# Designing a minibinder against a Chloroflexota nucleotidyl transferase domain

The target is a polymerase nucleotidyl transferase domain-containing protein from Chloroflexota.

Target sequence: MGLIPALREIITRPTRPNRRFPMHSVFTTFASSRFVDKEAVVRTLRAVAQHLKEQHAEIRAIHLFGSFATGTATPRSDADVAVEITCGTDAARRERVVEAARSAFLEAPVPVEVFVLDSERMQEGWGIAGAVAREGVRLA

Starting binder: SMKALFELVERLIFEAMRAGDAEKARRLFRFQKKYFKPYIVKNPEARRRYRRLHRIYNEYMRRAAQ

All structures and outcomes here are computed by a model, not measured, so real binding may differ.

## Helices 3 and 2 against target residues 103 to 111

Problem: Is H to K at binder position 54 predicted to be deleterious to binding?

Solution: Yes, severely. H54, on helix 3, rests against target V110 and P111, whereas the lysine variant cannot be placed with confidence. A flexible, charged chain may be a poor stand-in for a ring on this nonpolar patch. The starting design remains the running best.

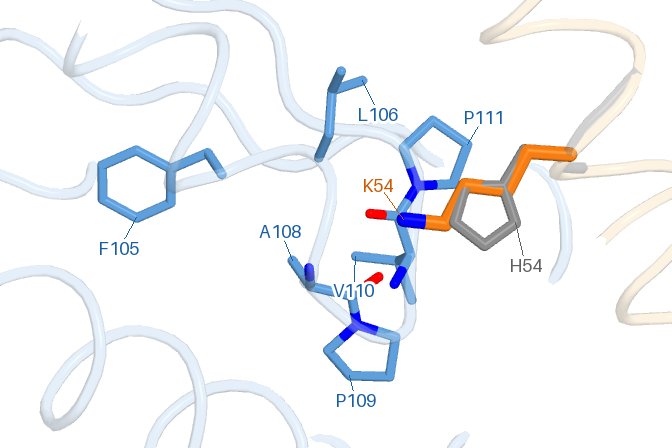
H to K at position 54, laid onto the earlier pose near target V110 and P111, with the old side chain gray, the new one orange and target residues blue. Throughout, dashed lines are the polar contacts of just the one model drawn; only those that persist from model to model count as bonds in the text.

Problem: Could you tell me whether N to F at position 58 makes a weaker binder in the model?

Solution: Yes, much weaker. N58, one turn along helix 3, hydrogen-bonds to the backbone of target P109. Phenylalanine cannot make that bond and only grazes P109, which probably explains the loss. N58 stays.

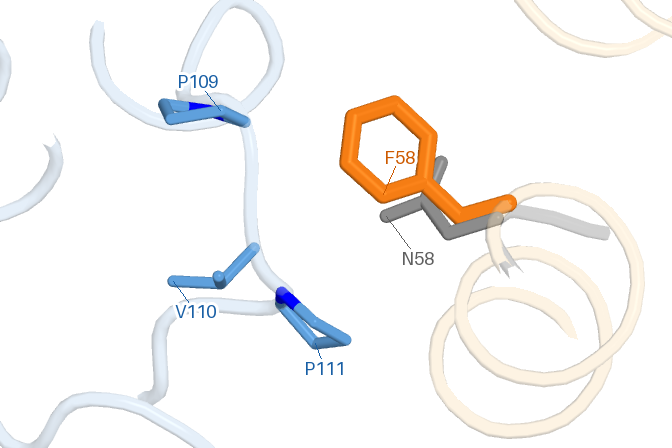
N to F at position 58, with target P109, V110 and P111.

Problem: A quick check on K to R at position 37: predicted gain, loss or wash?

Solution: Gain. On helix 2, lysine lies against target L106 and forms a salt bridge with E107. Arginine keeps both and adds hydrogen bonds to target S103, including its backbone, plausibly because its broad tip offers more donors. This becomes the running best.

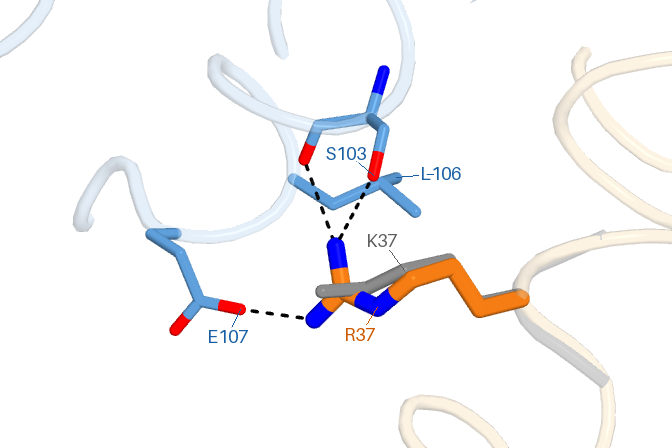
K to R at position 37, with target S103, L106 and E107.

## The loop after helix 1 and the binder's C-terminal stretch

Problem: Is complex formation predicted to be favored or disfavored by D to N at position 21 together with I to Q at position 56?

Solution: Favored. Loop residue 21 keeps its hydrogen bond to target T15 and its contact with P17. On helix 3, I56 touches target F27, while glutamine finds no lasting partner. Other contacts also disappear, so the contacts do not explain the gain. Both substitutions enter the running best.

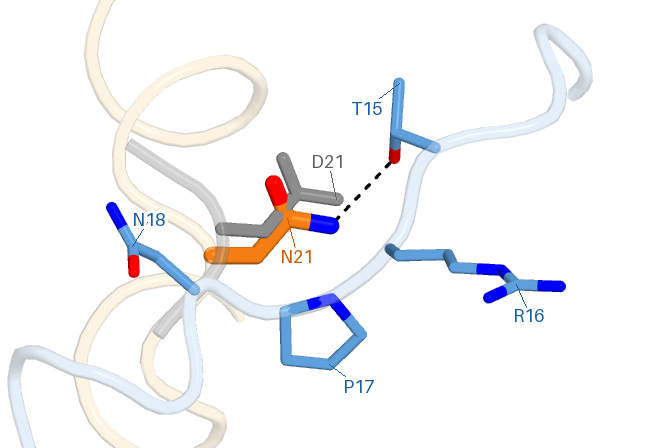
D to N at position 21, with target T15 and P17.

Problem: What impact does R to N at position 63 have on computed binding strength?

Solution: Essentially none. R63, late in helix 3, touches target T29, and the shorter asparagine holds no steady contact. That touch seems dispensable. The running best is unchanged.

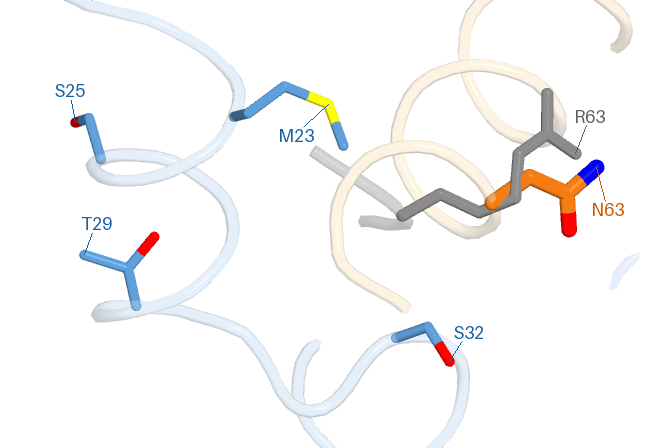
R to N at position 63, with target T29 and S32.

Problem: Is E to H at position 59 expected to harm binding?

Solution: Yes, greatly. E59, on helix 3, forms a salt bridge with target R76. With histidine the binder sits differently, and residue 59 touches target P111 and hydrogen-bonds to E113. Removing the negative charge may unsettle the original placement. E59 stays.

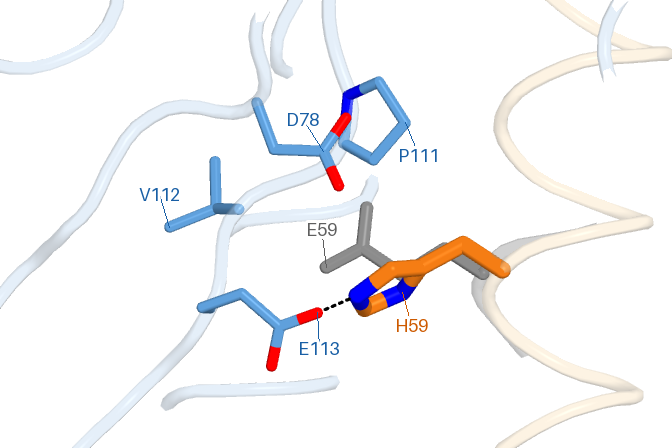
E to H at position 59, with the old binder laid onto the new pose near target P111 and E113.

Problem: Might Q to H at position 66 weaken predicted binding?

Solution: No, it is about equivalent. The terminal glutamine only brushes target F21 and S32. The histidine variant makes a backbone hydrogen bond with target R20, but a chain end may be too mobile to profit. Q66 stays.

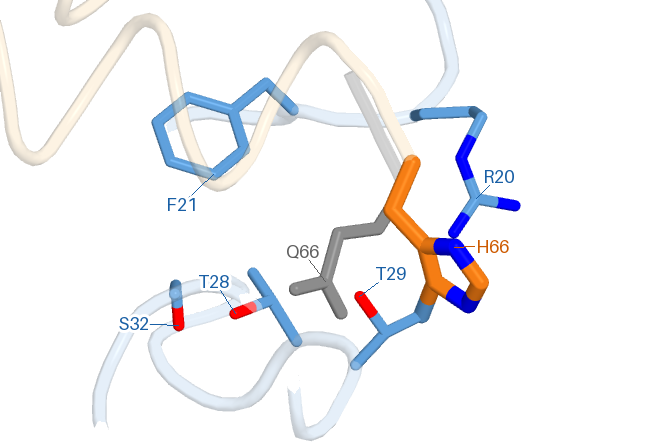
Q to H at position 66, with target R20, F21 and S32.

Problem: R to F at position 62: does the model call it a gain, a loss or a wash?

Solution: A wash. R62, on helix 3, skims target S32, S33 and P75, while phenylalanine settles against target F35. Pairing aromatic rings brings no evident advantage here, and R62 stays.

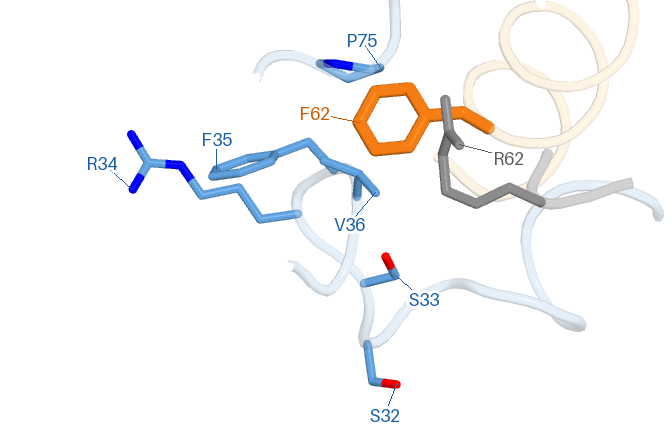
R to F at position 62, with target S32, S33, F35 and P75.

## The loop after helix 1 and its flanking helices

Problem: Does the model favor the complex more or less with N to D at position 21 plus H to R at position 54?

Solution: Far less. D21 keeps the hydrogen bond to target T15. R54 touches target P109 and P111 but loses histidine's contact with V110. The earlier lysine result casts suspicion on position 54, though this trial cannot separate the two. Neither is kept.

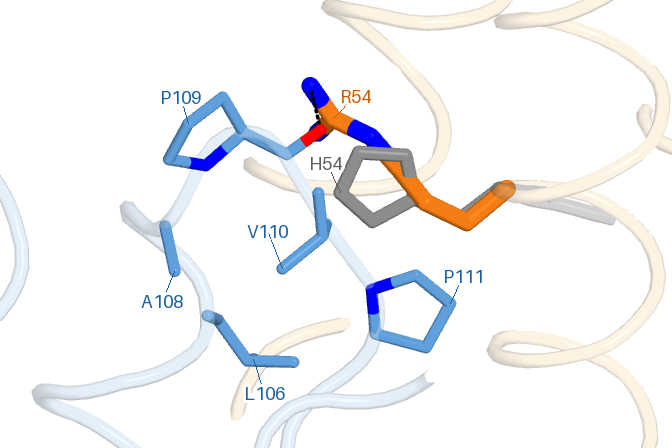
H to R at position 54, with target P109, V110 and P111.

Problem: How does predicted binding strength respond to A to R at position 19 with R to H at position 37?

Solution: It falls sharply. Residue 19, on helix 1, hardly meets the target in either form. H37 still hydrogen-bonds to target S103 but loses the bond to its backbone and the salt bridge with E107. A shorter, mostly uncharged side chain is a plausible cause, although position 19 may contribute. Both are discarded.

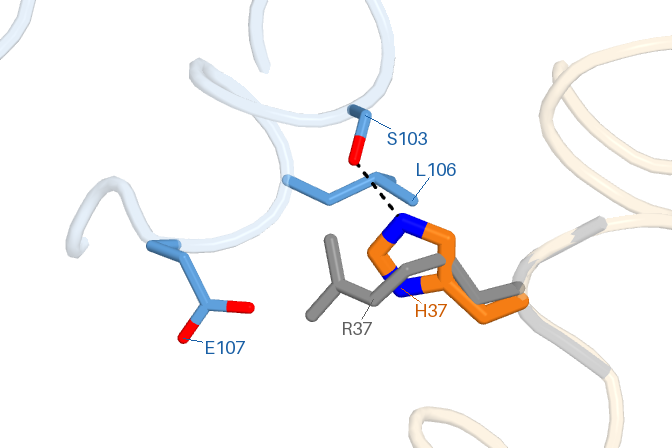
R to H at position 37, with target S103, L106 and E107.

Problem: Is N to D at position 21, on its own, deleterious in the prediction?

Solution: No, it is neutral. Either residue hydrogen-bonds to target T15 and touches P17. This points to arginine at 54 as the cause of the earlier paired loss, and to glutamine at 56 as the source of the paired gain. The running best keeps N21.

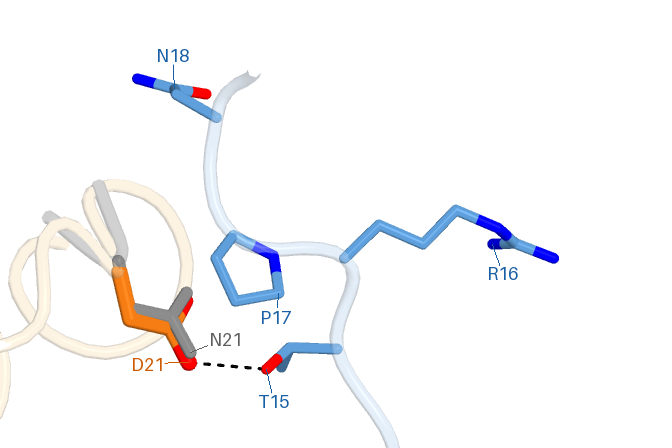
N to D at position 21, with target T15 and P17.

## Helices 2 and 3 around target R102 and L106

Problem: Would R to Y at position 47 make the modelled binder weaker?

Solution: Not weaker; stronger, in fact. R47, on helix 3, lies against target R102, bringing two positive charges together. Tyrosine keeps the contact and adds a hydrogen bond to the backbone of target V112. Relief of repulsion and the new bond probably both help. This becomes the running best.

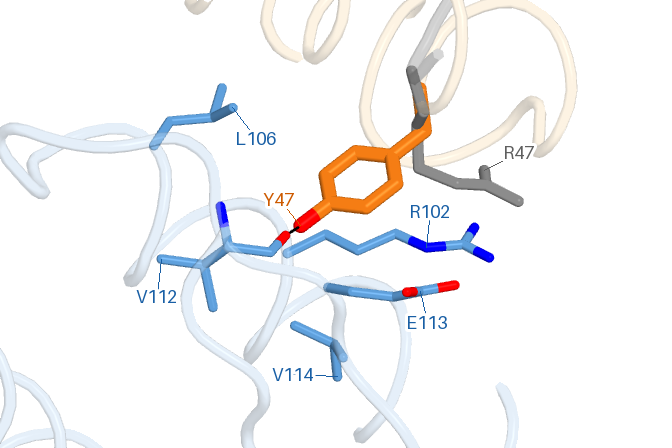
R to Y at position 47, with target R102 and V112.

Problem: Is Y to L at position 50 a computed gain, loss or wash?

Solution: A wash. Both side chains reach from helix 3 to target L106, so a ring seems unnecessary. Binder K33 loses its contacts with target L106 and E107 at no evident cost. Y50 stays.

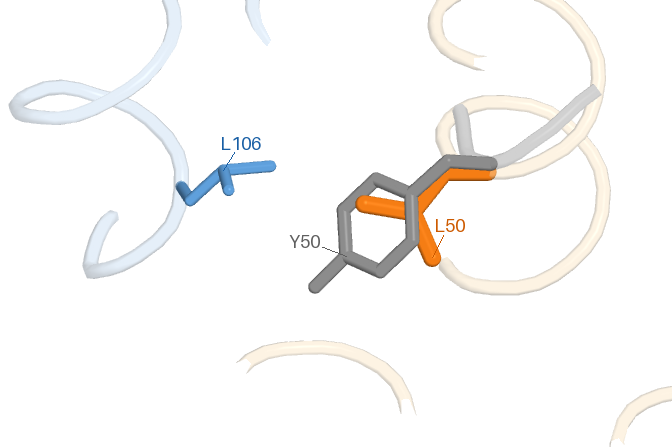
Y to L at position 50, with target L106.

Problem: Is the predicted complex favored or disfavored by K to W at position 33?

Solution: Strongly disfavored. K33, on helix 2, touches target L106 and forms a salt bridge with E107. Tryptophan hydrogen-bonds to the L106 backbone and leans on E107 without pairing charges. The previous trial lost that salt bridge harmlessly, so tryptophan's bulk may also matter. K33 stays.

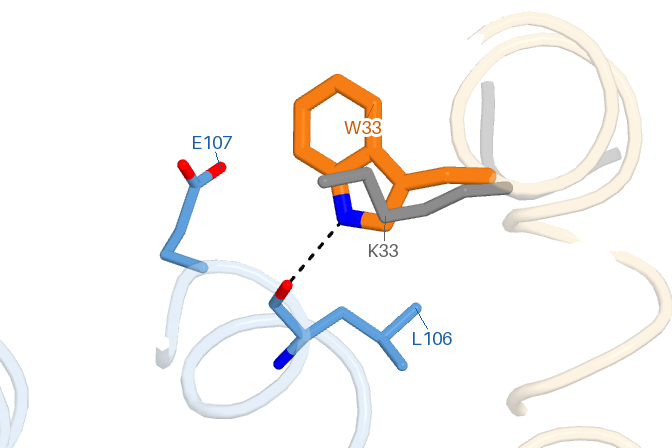
K to W at position 33, with target L106 and E107.

Problem: What happens to expected binding strength with H to I at position 54 and A to V at position 65?

Solution: It drops steeply. I54 touches target P111 but not V110, while residue 65, at the end of helix 3, has no stable contact either way. The effects are not separated, but the result fits a preference for histidine's shape at 54. Neither is kept.

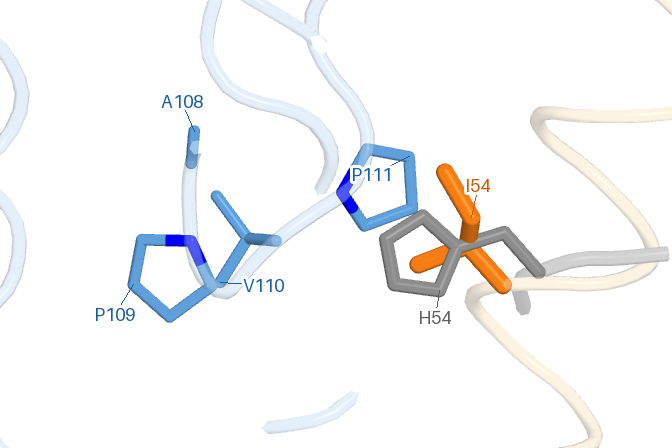
H to I at position 54, with target V110 and P111.

Problem: Does V to K at position 41 damage predicted binding?

Solution: No, it is neutral. V41, on helix 2, lies against target E99, R102 and S103. Lysine packs less against R102 but keeps the other contacts and the backbone hydrogen bond with R102, which may explain the tolerance. V41 stays.

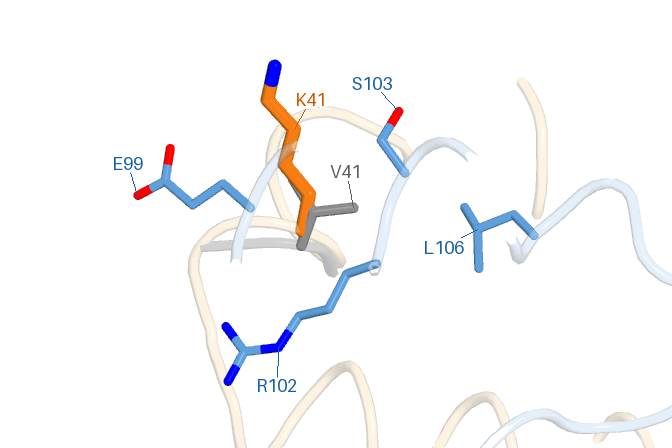
V to K at position 41, with target E99, R102 and S103.

Problem: Can you tell whether Y to F at position 50 gives a weaker binder in the model?

Solution: Not weaker, just comparable. Phenylalanine meets target L106 as tyrosine and leucine do, suggesting that nonpolar contact suffices without the hydroxyl. The running best is unchanged.

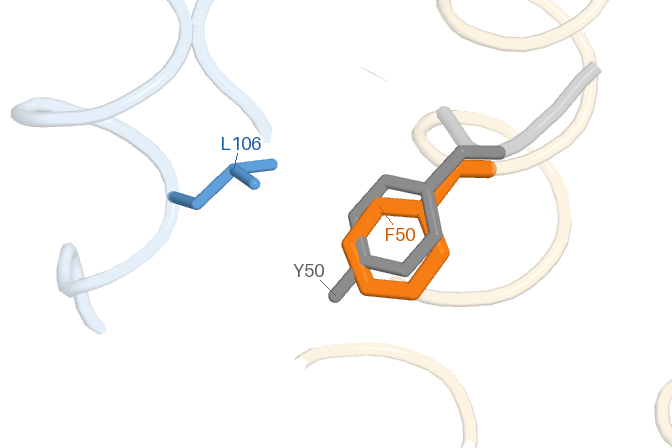
Y to F at position 50, with target L106.

## What the target wants from a binder

The best design carries D to N at position 21, K to R at 37, R to Y at 47 and I to Q at 56. It has a confidently modelled interface and is predicted to bind far better than the start.

Best design: SMKALFELVERLIFEAMRAGNAEKARRLFRFQKKYFRPYIVKNPEAYRRYRRLHRQYNEYMRRAAQ

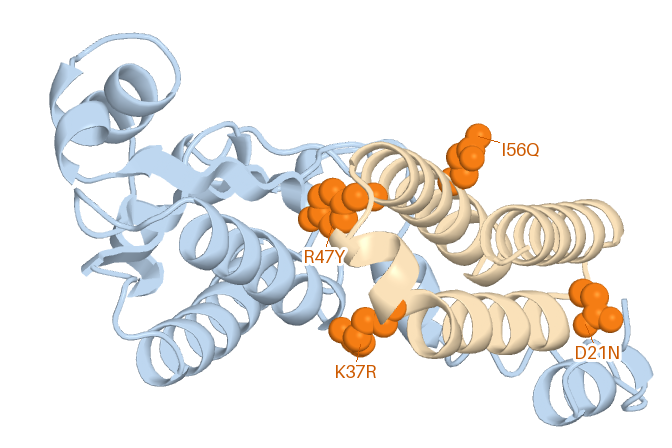
The whole complex, with the target pale blue, the binder pale orange and side chains that differ from the start as orange spheres.

The predictions favor a binder that grips the target from R102 to V112. On helix 2, they favor arginine at 37 to bridge target S103 and E107, and lysine over tryptophan at 33. On helix 3, they favor tyrosine at 47 beside target R102, histidine at 54 against V110 and P111, and asparagine at 58 for the P109 backbone. Glutamate at 59 appears to support the pose, and glutamine seems preferable to isoleucine at 56.

Binder V9, L12, L28, F31 and Y35 cover nonpolar target residues from I4 to I11, and R51 and R55 pair with target D78, though no trial tests them. Position 50 accepts each sizeable hydrophobic residue tried, and positions 21, 41, 62, 63 and 66 tolerate the alternatives tried.

The predictions advise against arginine at 47, replacing H54, and trading the polar residues at 33, 58 or 59 for rings, even when a ring makes new contacts.